Reshaping a nanobody against a UspA family protein

A histidine sits partway along a helix of the target, a nucleotide-binding universal stress UspA family protein from Helcobacillus massiliensis. Its ring offers both hydrogen bonds and a flat surface to a binder, here a nanobody. All structures and binding outcomes below are computed, not measured.

Target sequence: MAVVAAYAPGEQGDAALRAAVREAHQRQSDLVIISHAYHHPDHGLTHAERAEATRALHRIAAGFSPEIRRYLESLELVIDESSDINVGDRLNEIAERRGAELLIVGLRRKSLTGKLNLGQAVRKLILGAPCPVLVVKPDEVSAA

Starting nanobody: EVQLVESGGGLVQAGGSLRLSCVASGISTTMKWAAWYRQPPGNERDWVATILKSDPFYADSVKGRFTVSRDNAKNTLYLQMNSLEPEDTATYYCWDVLDAIWGQGTLVTVSS

A model of the two together, with the target as the first chain:
């Protein structure tokens, strides 16, 4: 059984990764991180997108205790390089193949309205998920 | 508990090659999640390459020229650097997910 997180660059992606690490450790489950990297028909995937997930993982790992870091030794990173624009369906397919017991995704706030940005991909992911979905908000700008 | 020691740096002319080694002490690490970073003079430490389980990942600036590999029997991580350029000049550091502290690194200087 695995906790699976869909990573996207940004504050919401880091929040999703941190939540995934905590959930997987608490459950003593496998941890799988999926980064979707859209590849352009003319020149393929840039290495910047692959590198971003790796950098985020290194940053997040540094913030955890030695016990949790030892747990992370067997973390799996999946780079989805498909050209399919149905990213949410693709993420659900990967999560199912990995035996996900929990799927974690972050939401981005729209800066102008403050509304949560569910997005087409996240909507499809939630509706088609093979397991419960934990939706993580970016770090709250708390009133305090 | 886990100590990483980098070696293999030196002075090399542009177009040359070097192989860096990182030896892990501490029998608890398998180097399943390990990486190379570099710090050019006067700049921040920057990611170079990662090996995660068995899959290698590279920064754009080194893809096709650098190869990361692991020898589990020797508990050693390698970075093969080919077609070196002056901009590759940096102190190179090894990283493992269990290691919280950066080592001394190994200096690579590429002259034009």
């Amino acid at each position: 059984m695995a906790v699976v997180a869909a990573y996207a660059p940004g504050e919401q992606g880091d929040a999703a990764l941190r939540a995934a690490v905590r959930e997987a450790h608490q459950r003593q489950s496998d941890l799988v991180i999926i980064s979707h990297a859209y590849h352009h028909p003319d020149h393929g995937l840039t290495h910047a997108e692959r590198a971003e997930a790796t950098r985020a993982l290194h940053r997040i790992a540094a913030g955890f205790s030695p016990e949790i870091r030892r747990y992370l030794e067997s973390l799996e990173l999946v780079i989805d390089e498909s050209s399919d624009i149905n990213v949410g369906d693709r993420l659900n397919e990967i999560a199912e193949r990995r035996g996900a017991e929990l799927l974690i995704v972050g939401l981005r706030r729209k800066s102008l309205t403050g509304k949560l940005n569910l997005g087409q991909a996240v909507r499809k992911l939630i509706l088609g998920a093979p397991c419960p979905v934990l939706v993580v908000k970016p770090d709250e700008v708390s009133a305090a | 508990e886990v100590q990483l020691v980098e070696s293999g740096g030196g002075l090399v002319q542009a177009g040359g090659s070097l192989r860096l080694s990182c030896v892990a002490s501490g029998i608890s690490t398998t180097m399943k999640w390990a990486a190379w970073y570099r710090q050019p003079p006067g700049n921040e430490r920057d990611w170079v390459a990662t090996i995660l389980k068995s899959d290698p990942f590279y920064a754009d600036s080194v893809k096709g020229r650098f190869t990361v590999s692991r020898d589990n029997a020797k508990n050693t991580l390698y970075l093969q650097m080919n077609s070196l350029e002056p901009e590759d000049t940096a102190t190179y550091y090894c990283w493992d997910v269990l290691d919280a502290i950066w080592g001394q690194g190994t200096l690579v200087t590429v002259s034009s």

Numbering is sequential along each chain, without an antibody scheme. The target's histidine is H58, and the site extends from its helix across a second helix, bearing R69, L72 and E73, to a loop and strand bearing L75 and L77. At the start, the binder's W33, Y37, T50 and W95 surround this histidine. Each candidate carries mutations in the binder and is compared with the parent sequence, the best design up to that point.

1. Does the candidate with D55->N, F57->Y, V97->F and A100->V gain or lose affinity? It is predicted to gain, and becomes the parent sequence. In CDR3, V97 only grazes the target, whereas F97 rests against the target's A61, R69 and L72. V100 likewise turns a light touch on the target's R69 into contact with A61, A62 and R69. In CDR2, position 57 leaves the target's L77 and I79 for R50, and position 55 has no lasting contact. Fuller nonpolar coverage between the helices is a plausible cause, though no mutation is tested alone.

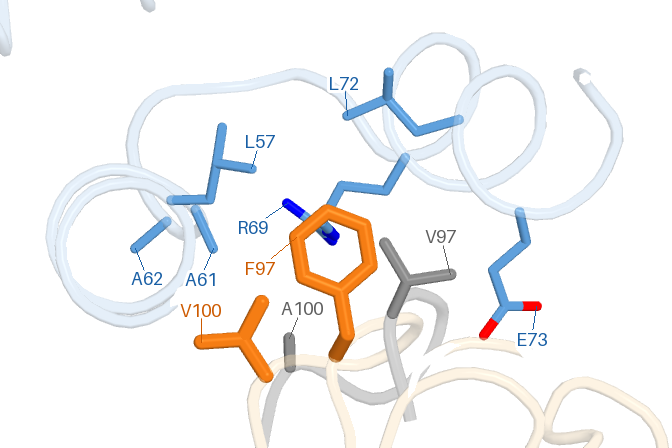
V97->F and A100->V near the target's A61, A62, R69 and L72, with old side chains gray, new ones orange and target residues blue. Only one of the repeated predictions is pictured each time, with dashes for its possible hydrogen bonds; the description keeps to bonds found in a majority of the models.

2. Would you keep or drop the candidate with L52->F, Y57->R, W95->F and F97->L? Drop it; predicted binding suffers badly, and no reliable complex emerges. In the parent sequence, W95 lies against the target's H58 and A61, beside F97. Shrinking both may loosen that patch. The CDR2 mutations could also contribute, since R57 puts a positive charge where tyrosine meets the target's R50.

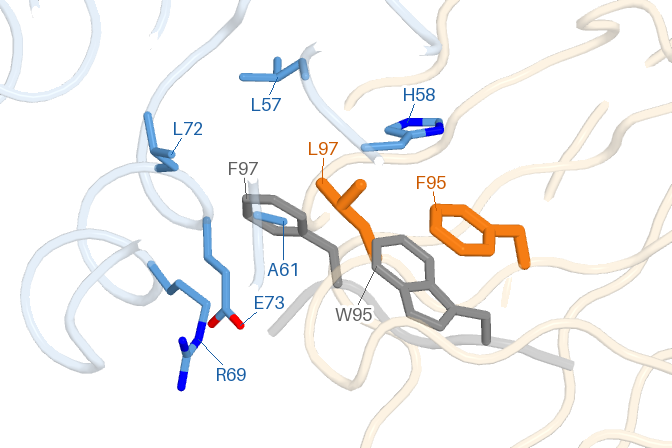
F97->L and W95->F near the target's H58, A61, R69 and L72.

3. Does the candidate with T30->R, T50->I and F97->I outperform the parent sequence? No, it is predicted to do far worse and cannot be placed with confidence. The parent's T30, in CDR1, hydrogen-bonds to the target's E73, and its T50, in CDR2, touches the target's T54 and H58. Both small polar side chains go, along with the ring at 97, so the cause is unresolved.

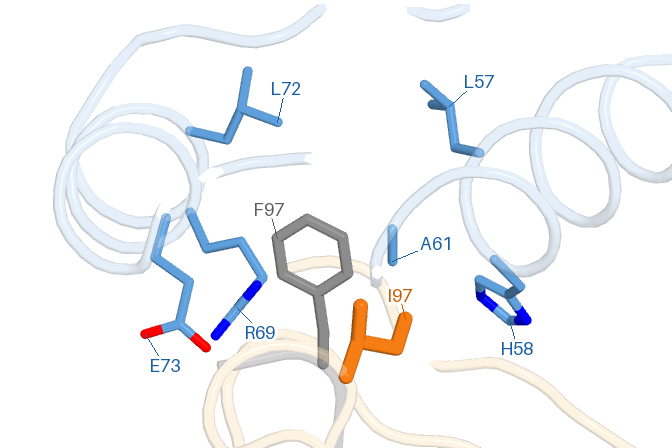
F97->I, overlaid on the parent's pose, near the target's A61, R69 and L72.

4. Is T50->K positive, negative or null for affinity? Strongly negative in the prediction, with no dependable binding arrangement. The binder's threonine sits close against the target's T54 and H58. A long, charged lysine probably fits this spot poorly, and the target's nearby R50 and R55 may repel it.

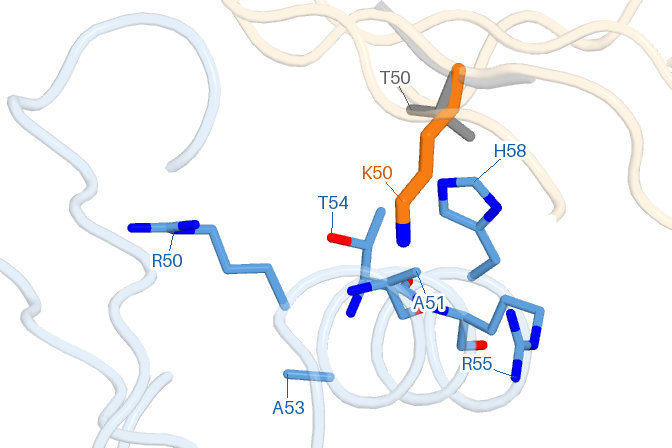
T50->K, overlaid on the parent's pose, near the target's R50, T54, R55 and H58.

5. Would F97->S strengthen the binder's grip? No, the modelled grip is much weaker. Residue 97 now makes a backbone hydrogen bond to the target's R69, but gives up the ring's close fit against A61, R69 and L72. Other contacts shift too, with the binder's T50 leaving the target's T54. This single mutation suggests that the nonpolar bulk is worth much more than the new bond.

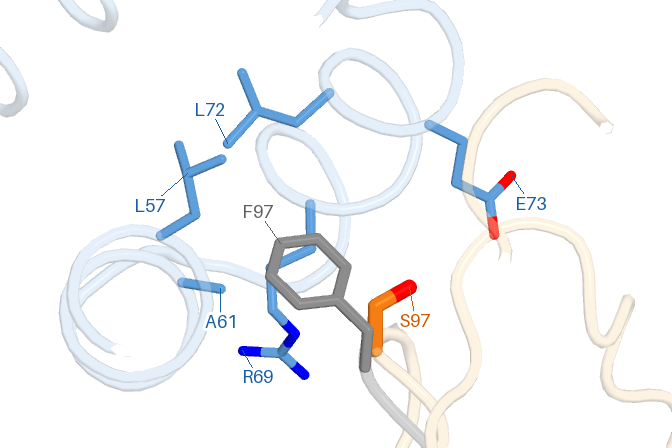
F97->S near the target's A61, R69 and L72.

6. Would the L52->H candidate be preferred over the parent sequence? Yes, it is expected to bind better, and the mutation is carried forward. The CDR2 leucine only brushes the target's L77 and I79. Histidine settles against L77 and hydrogen-bonds to the backbone of the target's L72. Next door, the binder's K53 gains a hydrogen bond to the target's S74 backbone and a salt bridge with E76. A ring with polar nitrogens seems to suit this edge, where backbone groups lie beside leucines.

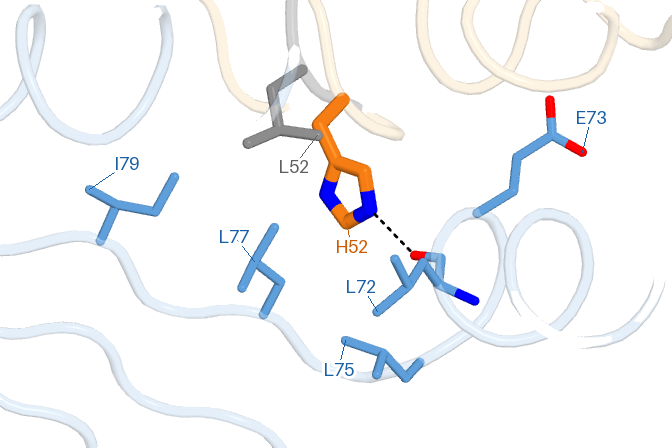
L52->H near the target's L72, L75, L77 and I79.

7. Is affinity gained or lost with T50->E, H52->F, Y57->K and L98->V? Much is lost, by prediction, and the binder finds no convincing position. Phenylalanine cannot make the side-chain hydrogen bond of H52, and glutamate brings charge to the spot beside the target's H58. Valine shortens L98, which covers the target's R69, R70 and E73, while Y57 has little contact to lose. The blame cannot be divided among them.

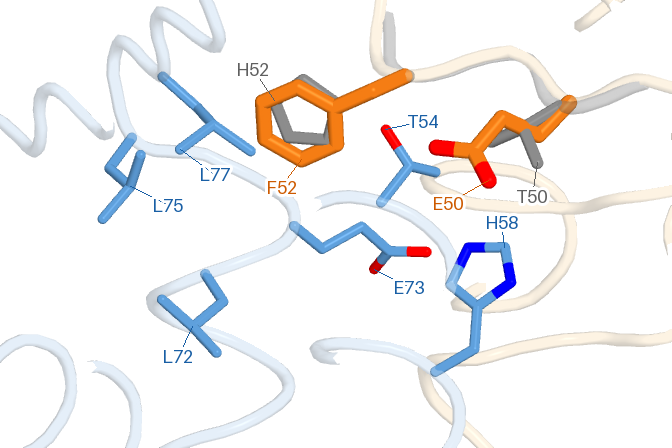
H52->F and T50->E, overlaid on the parent's pose, near the target's T54, H58, L72 and L77.

8. Should F97->R be kept or dropped? Dropped; computed binding falls sharply, leaving no trustworthy complex. Phenylalanine lies among the target's A61, L72 and R69. Arginine would bring a positive charge into this largely nonpolar patch, right beside another arginine, which probably explains the loss.

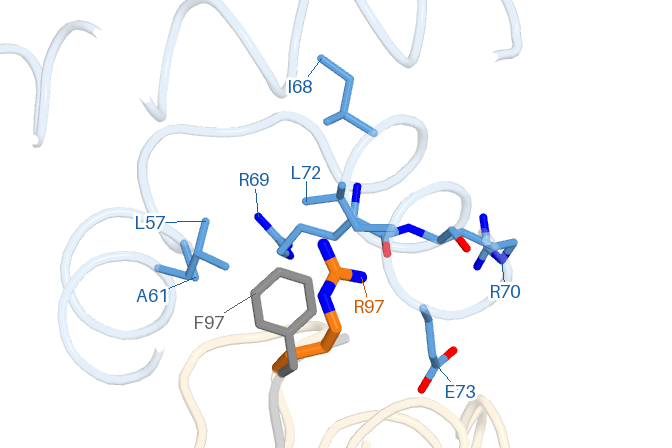
F97->R, overlaid on the parent's pose, near the target's A61, R69, R70 and L72.

9. Does the candidate with T29->F, W33->Y and D99->L bind better than the parent sequence? Yes, it outperforms in the prediction and becomes the new parent. Y33, in CDR1, retains tryptophan's hydrogen bond to the target's H58 and its contact with H58 and L77, but lets go of L57, L72 and E73. Positions 29 and 99 have no persistent contact before or after. The contacts therefore do not explain the gain, and any of the mutations might be responsible.

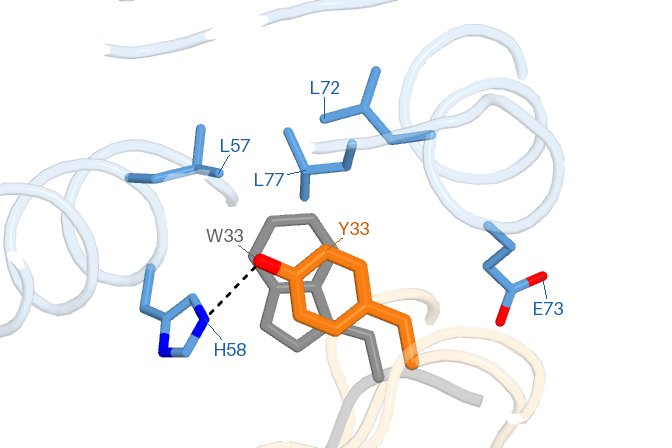
W33->Y near the target's L57, H58, L72, E73 and L77.

10. How does Y58->R rate for affinity: positive, negative or null? Null, most likely; predicted binding is about the same, and the parent sequence stays. Neither tyrosine nor arginine at this CDR2 position of the binder engages the target consistently, which is presumably why the swap matters so little.

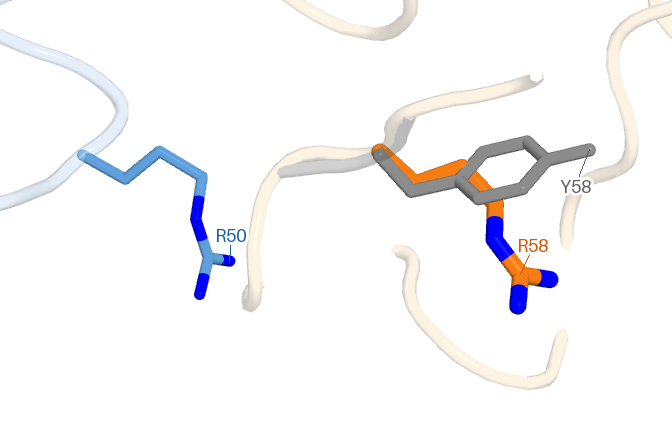
Y58->R, shown with the target's R50.

11. Would Y33->F, K53->N, P56->T and V100->A tighten the binder's hold? No, they are predicted to weaken it greatly. Without a hydroxyl, F33 touches the target's T54, L57 and H58 but makes no hydrogen bond to the histidine. N53 loses lysine's bonds to the target's S74 backbone and E76, and A100 no longer reaches the target's A62. Position 56 stays out of contact. The lost polar links are reasonable suspects, though their separate costs are unknown.

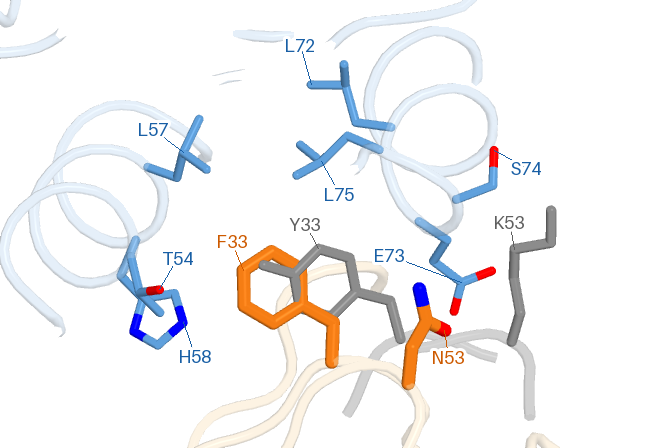
Y33->F and K53->N near the target's T54, L57, H58, E73, S74 and L75.

12. Is the candidate with Y58->Q, W95->T and V100->D preferable to the parent sequence? No, the parent is expected to bind far better, and the candidate has no credible placement. Threonine removes the broad ring lying on the target's H58 and A61, and aspartate puts a charge against the target's A61 and A62. These CDR3 mutations seem likelier causes than the one at the binder's position 58, which makes no regular contact.

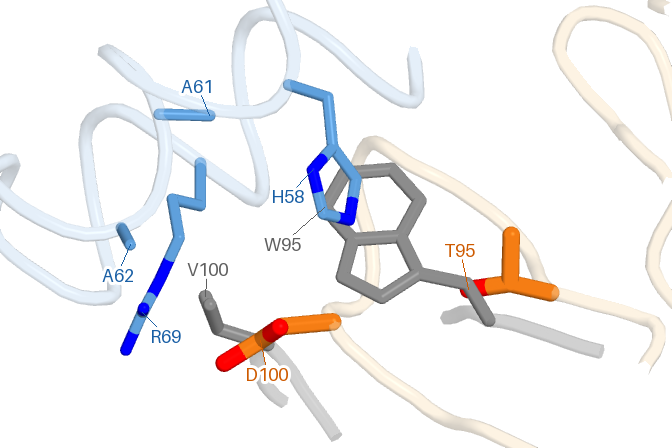
V100->D and W95->T near the target's H58, A61, A62 and R69.

13. Does H52->M raise or lower affinity? It lowers predicted affinity a great deal. Methionine still touches the target's L77, but loses the contact with L75 and the hydrogen bond to the L72 backbone. The binder's Y33 also parts from the target's H58. Together with the earlier leucine, this suggests that nonpolar contact is not enough at 52, and that histidine helps hold neighboring residues in place.

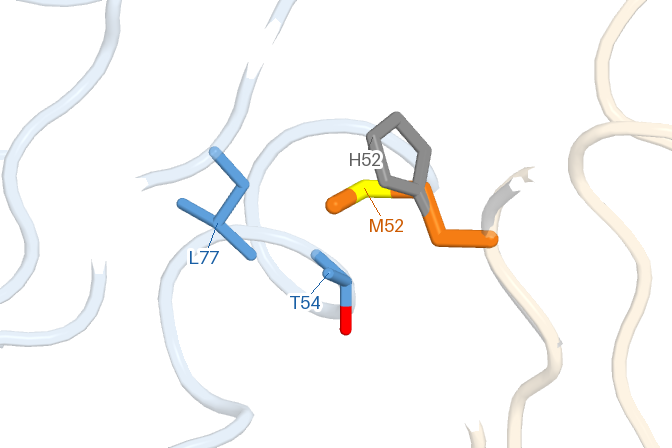
H52->M, with the parent overlaid on the new pose, near the target's T54 and L77.

14. Would you keep the candidate with A35->V, F97->H and V100->I? No, drop it; modelled binding is far poorer, with no well-defined complex. Histidine puts a smaller, polar ring where F97 meets the target's A61, R69 and L72. The other mutations add bulk, at 35 near the target's H58 and at 100 against its A61 and A62. Either polarity or crowding could be at fault.

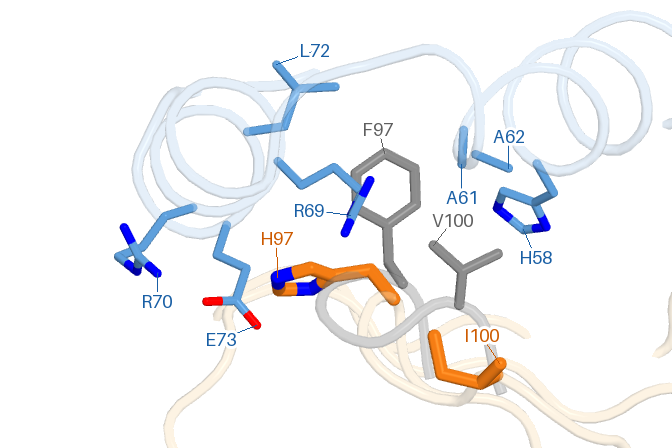
F97->H and V100->I, overlaid on the parent's pose, near the target's H58, A61, A62, R69 and L72.

15. Does the candidate with K32->M, Y33->R, Y57->L and Y58->I outdo the parent sequence? No, it is predicted to underperform by a wide margin. M32 preserves contact with the target's E73, L57 in the binder picks up the target's T54, and I58 remains uninvolved. R33, however, only skims the target's H58 and loses the hydrogen bond. The binder's H52 also switches its bond from the target's L72 backbone to that of E73. Disruption around 33 is a plausible but unisolated cause.

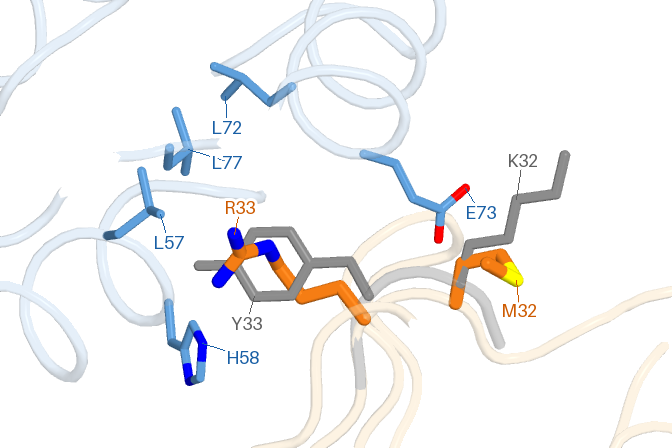
Y33->R and K32->M near the target's H58, E73 and L77.

16. Would you rate F97->Y as positive, negative or null? Strongly negative, according to the prediction, which yields no secure placement. The only addition is a hydroxyl on the ring that sits against the target's A61, R69 and L72. That group may lack room or a hydrogen-bond partner, so an aromatic ring alone does not appear sufficient.

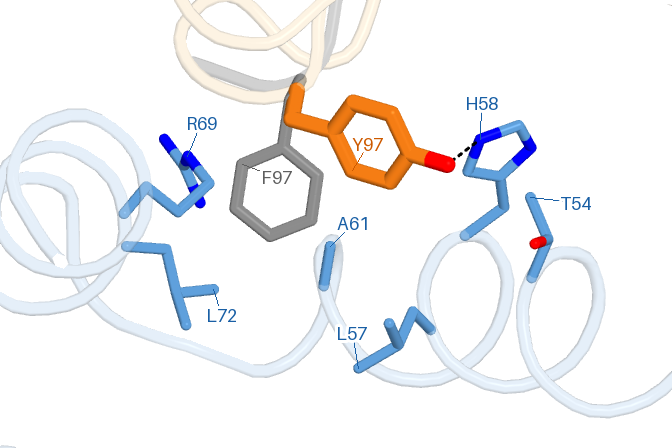
F97->Y, overlaid on the parent's pose, near the target's L57, H58, A61, R69 and L72.

17. Would Y33->F, F97->L, L98->R and V100->K firm up the grip? No, predicted binding is far weaker, and no reliable arrangement is found. F33 lacks the hydroxyl for bonding to the target's H58, and L97 gives up the ring. R98 and K100 put positive charges where nonpolar side chains cover the target's R69, with R70 alongside. Repulsion may compound the lost contacts.

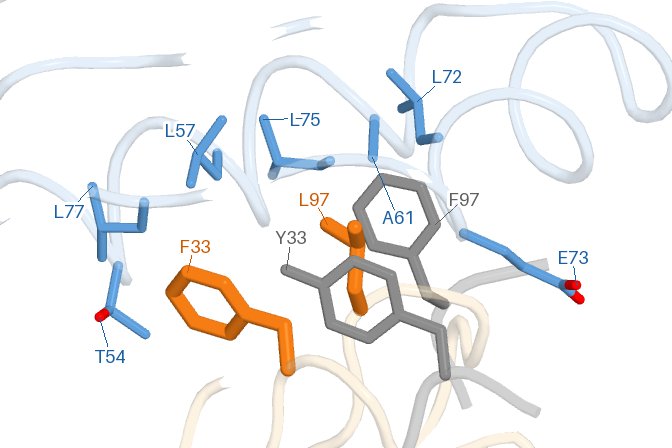
F97->L and Y33->F, overlaid on the parent's pose, near the target's L57, A61, L72 and L77.

The best design overall is candidate 9, which carries T29->F, W33->Y, L52->H, D55->N, F57->Y, V97->F, D99->L and A100->V. It is predicted to bind far better than the starting nanobody, and its interface is modelled with confidence.

Final nanobody: EVQLVESGGGLVQAGGSLRLSCVASGISFTMKYAAWYRQPPGNERDWVATIHKSNPYYADSVKGRFTVSRDNAKNTLYLQMNSLEPEDTATYYCWDFLLVIWGQGTLVTVSS

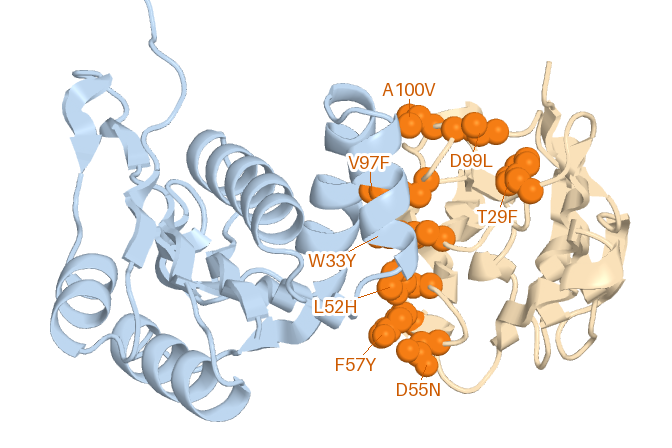
The final complex, with the target pale blue, the binder pale orange and side chains that differ from the start as orange spheres.

For this target, the predictions favor a nonpolar CDR3 spread across the two helices. F97 has the clearest support, since serine, arginine and tyrosine each do far worse as single mutations. The binder's W95, L98 and V100 complete this surface over the target's H58, A61, A62, R69 and R70, although none is tested alone.

Around that surface, the predictions favor well-placed polar groups. Histidine at 52, which bonds to the target's L72 backbone, beats both leucine and methionine. The binder's Y33 and Y37 hydrogen-bond to the target's H58, and its K53 pairs with the target's E76. In the framework, W47 lies along the target's first helix and D46 forms a salt bridge with the target's R55. The binder's position 58 accepts arginine with little predicted effect. The mutations to avoid are those that shrink the ring at 97 or make it polar, remove the hydrogen bond at 52, or put a long charged side chain in place of the small threonine at 50.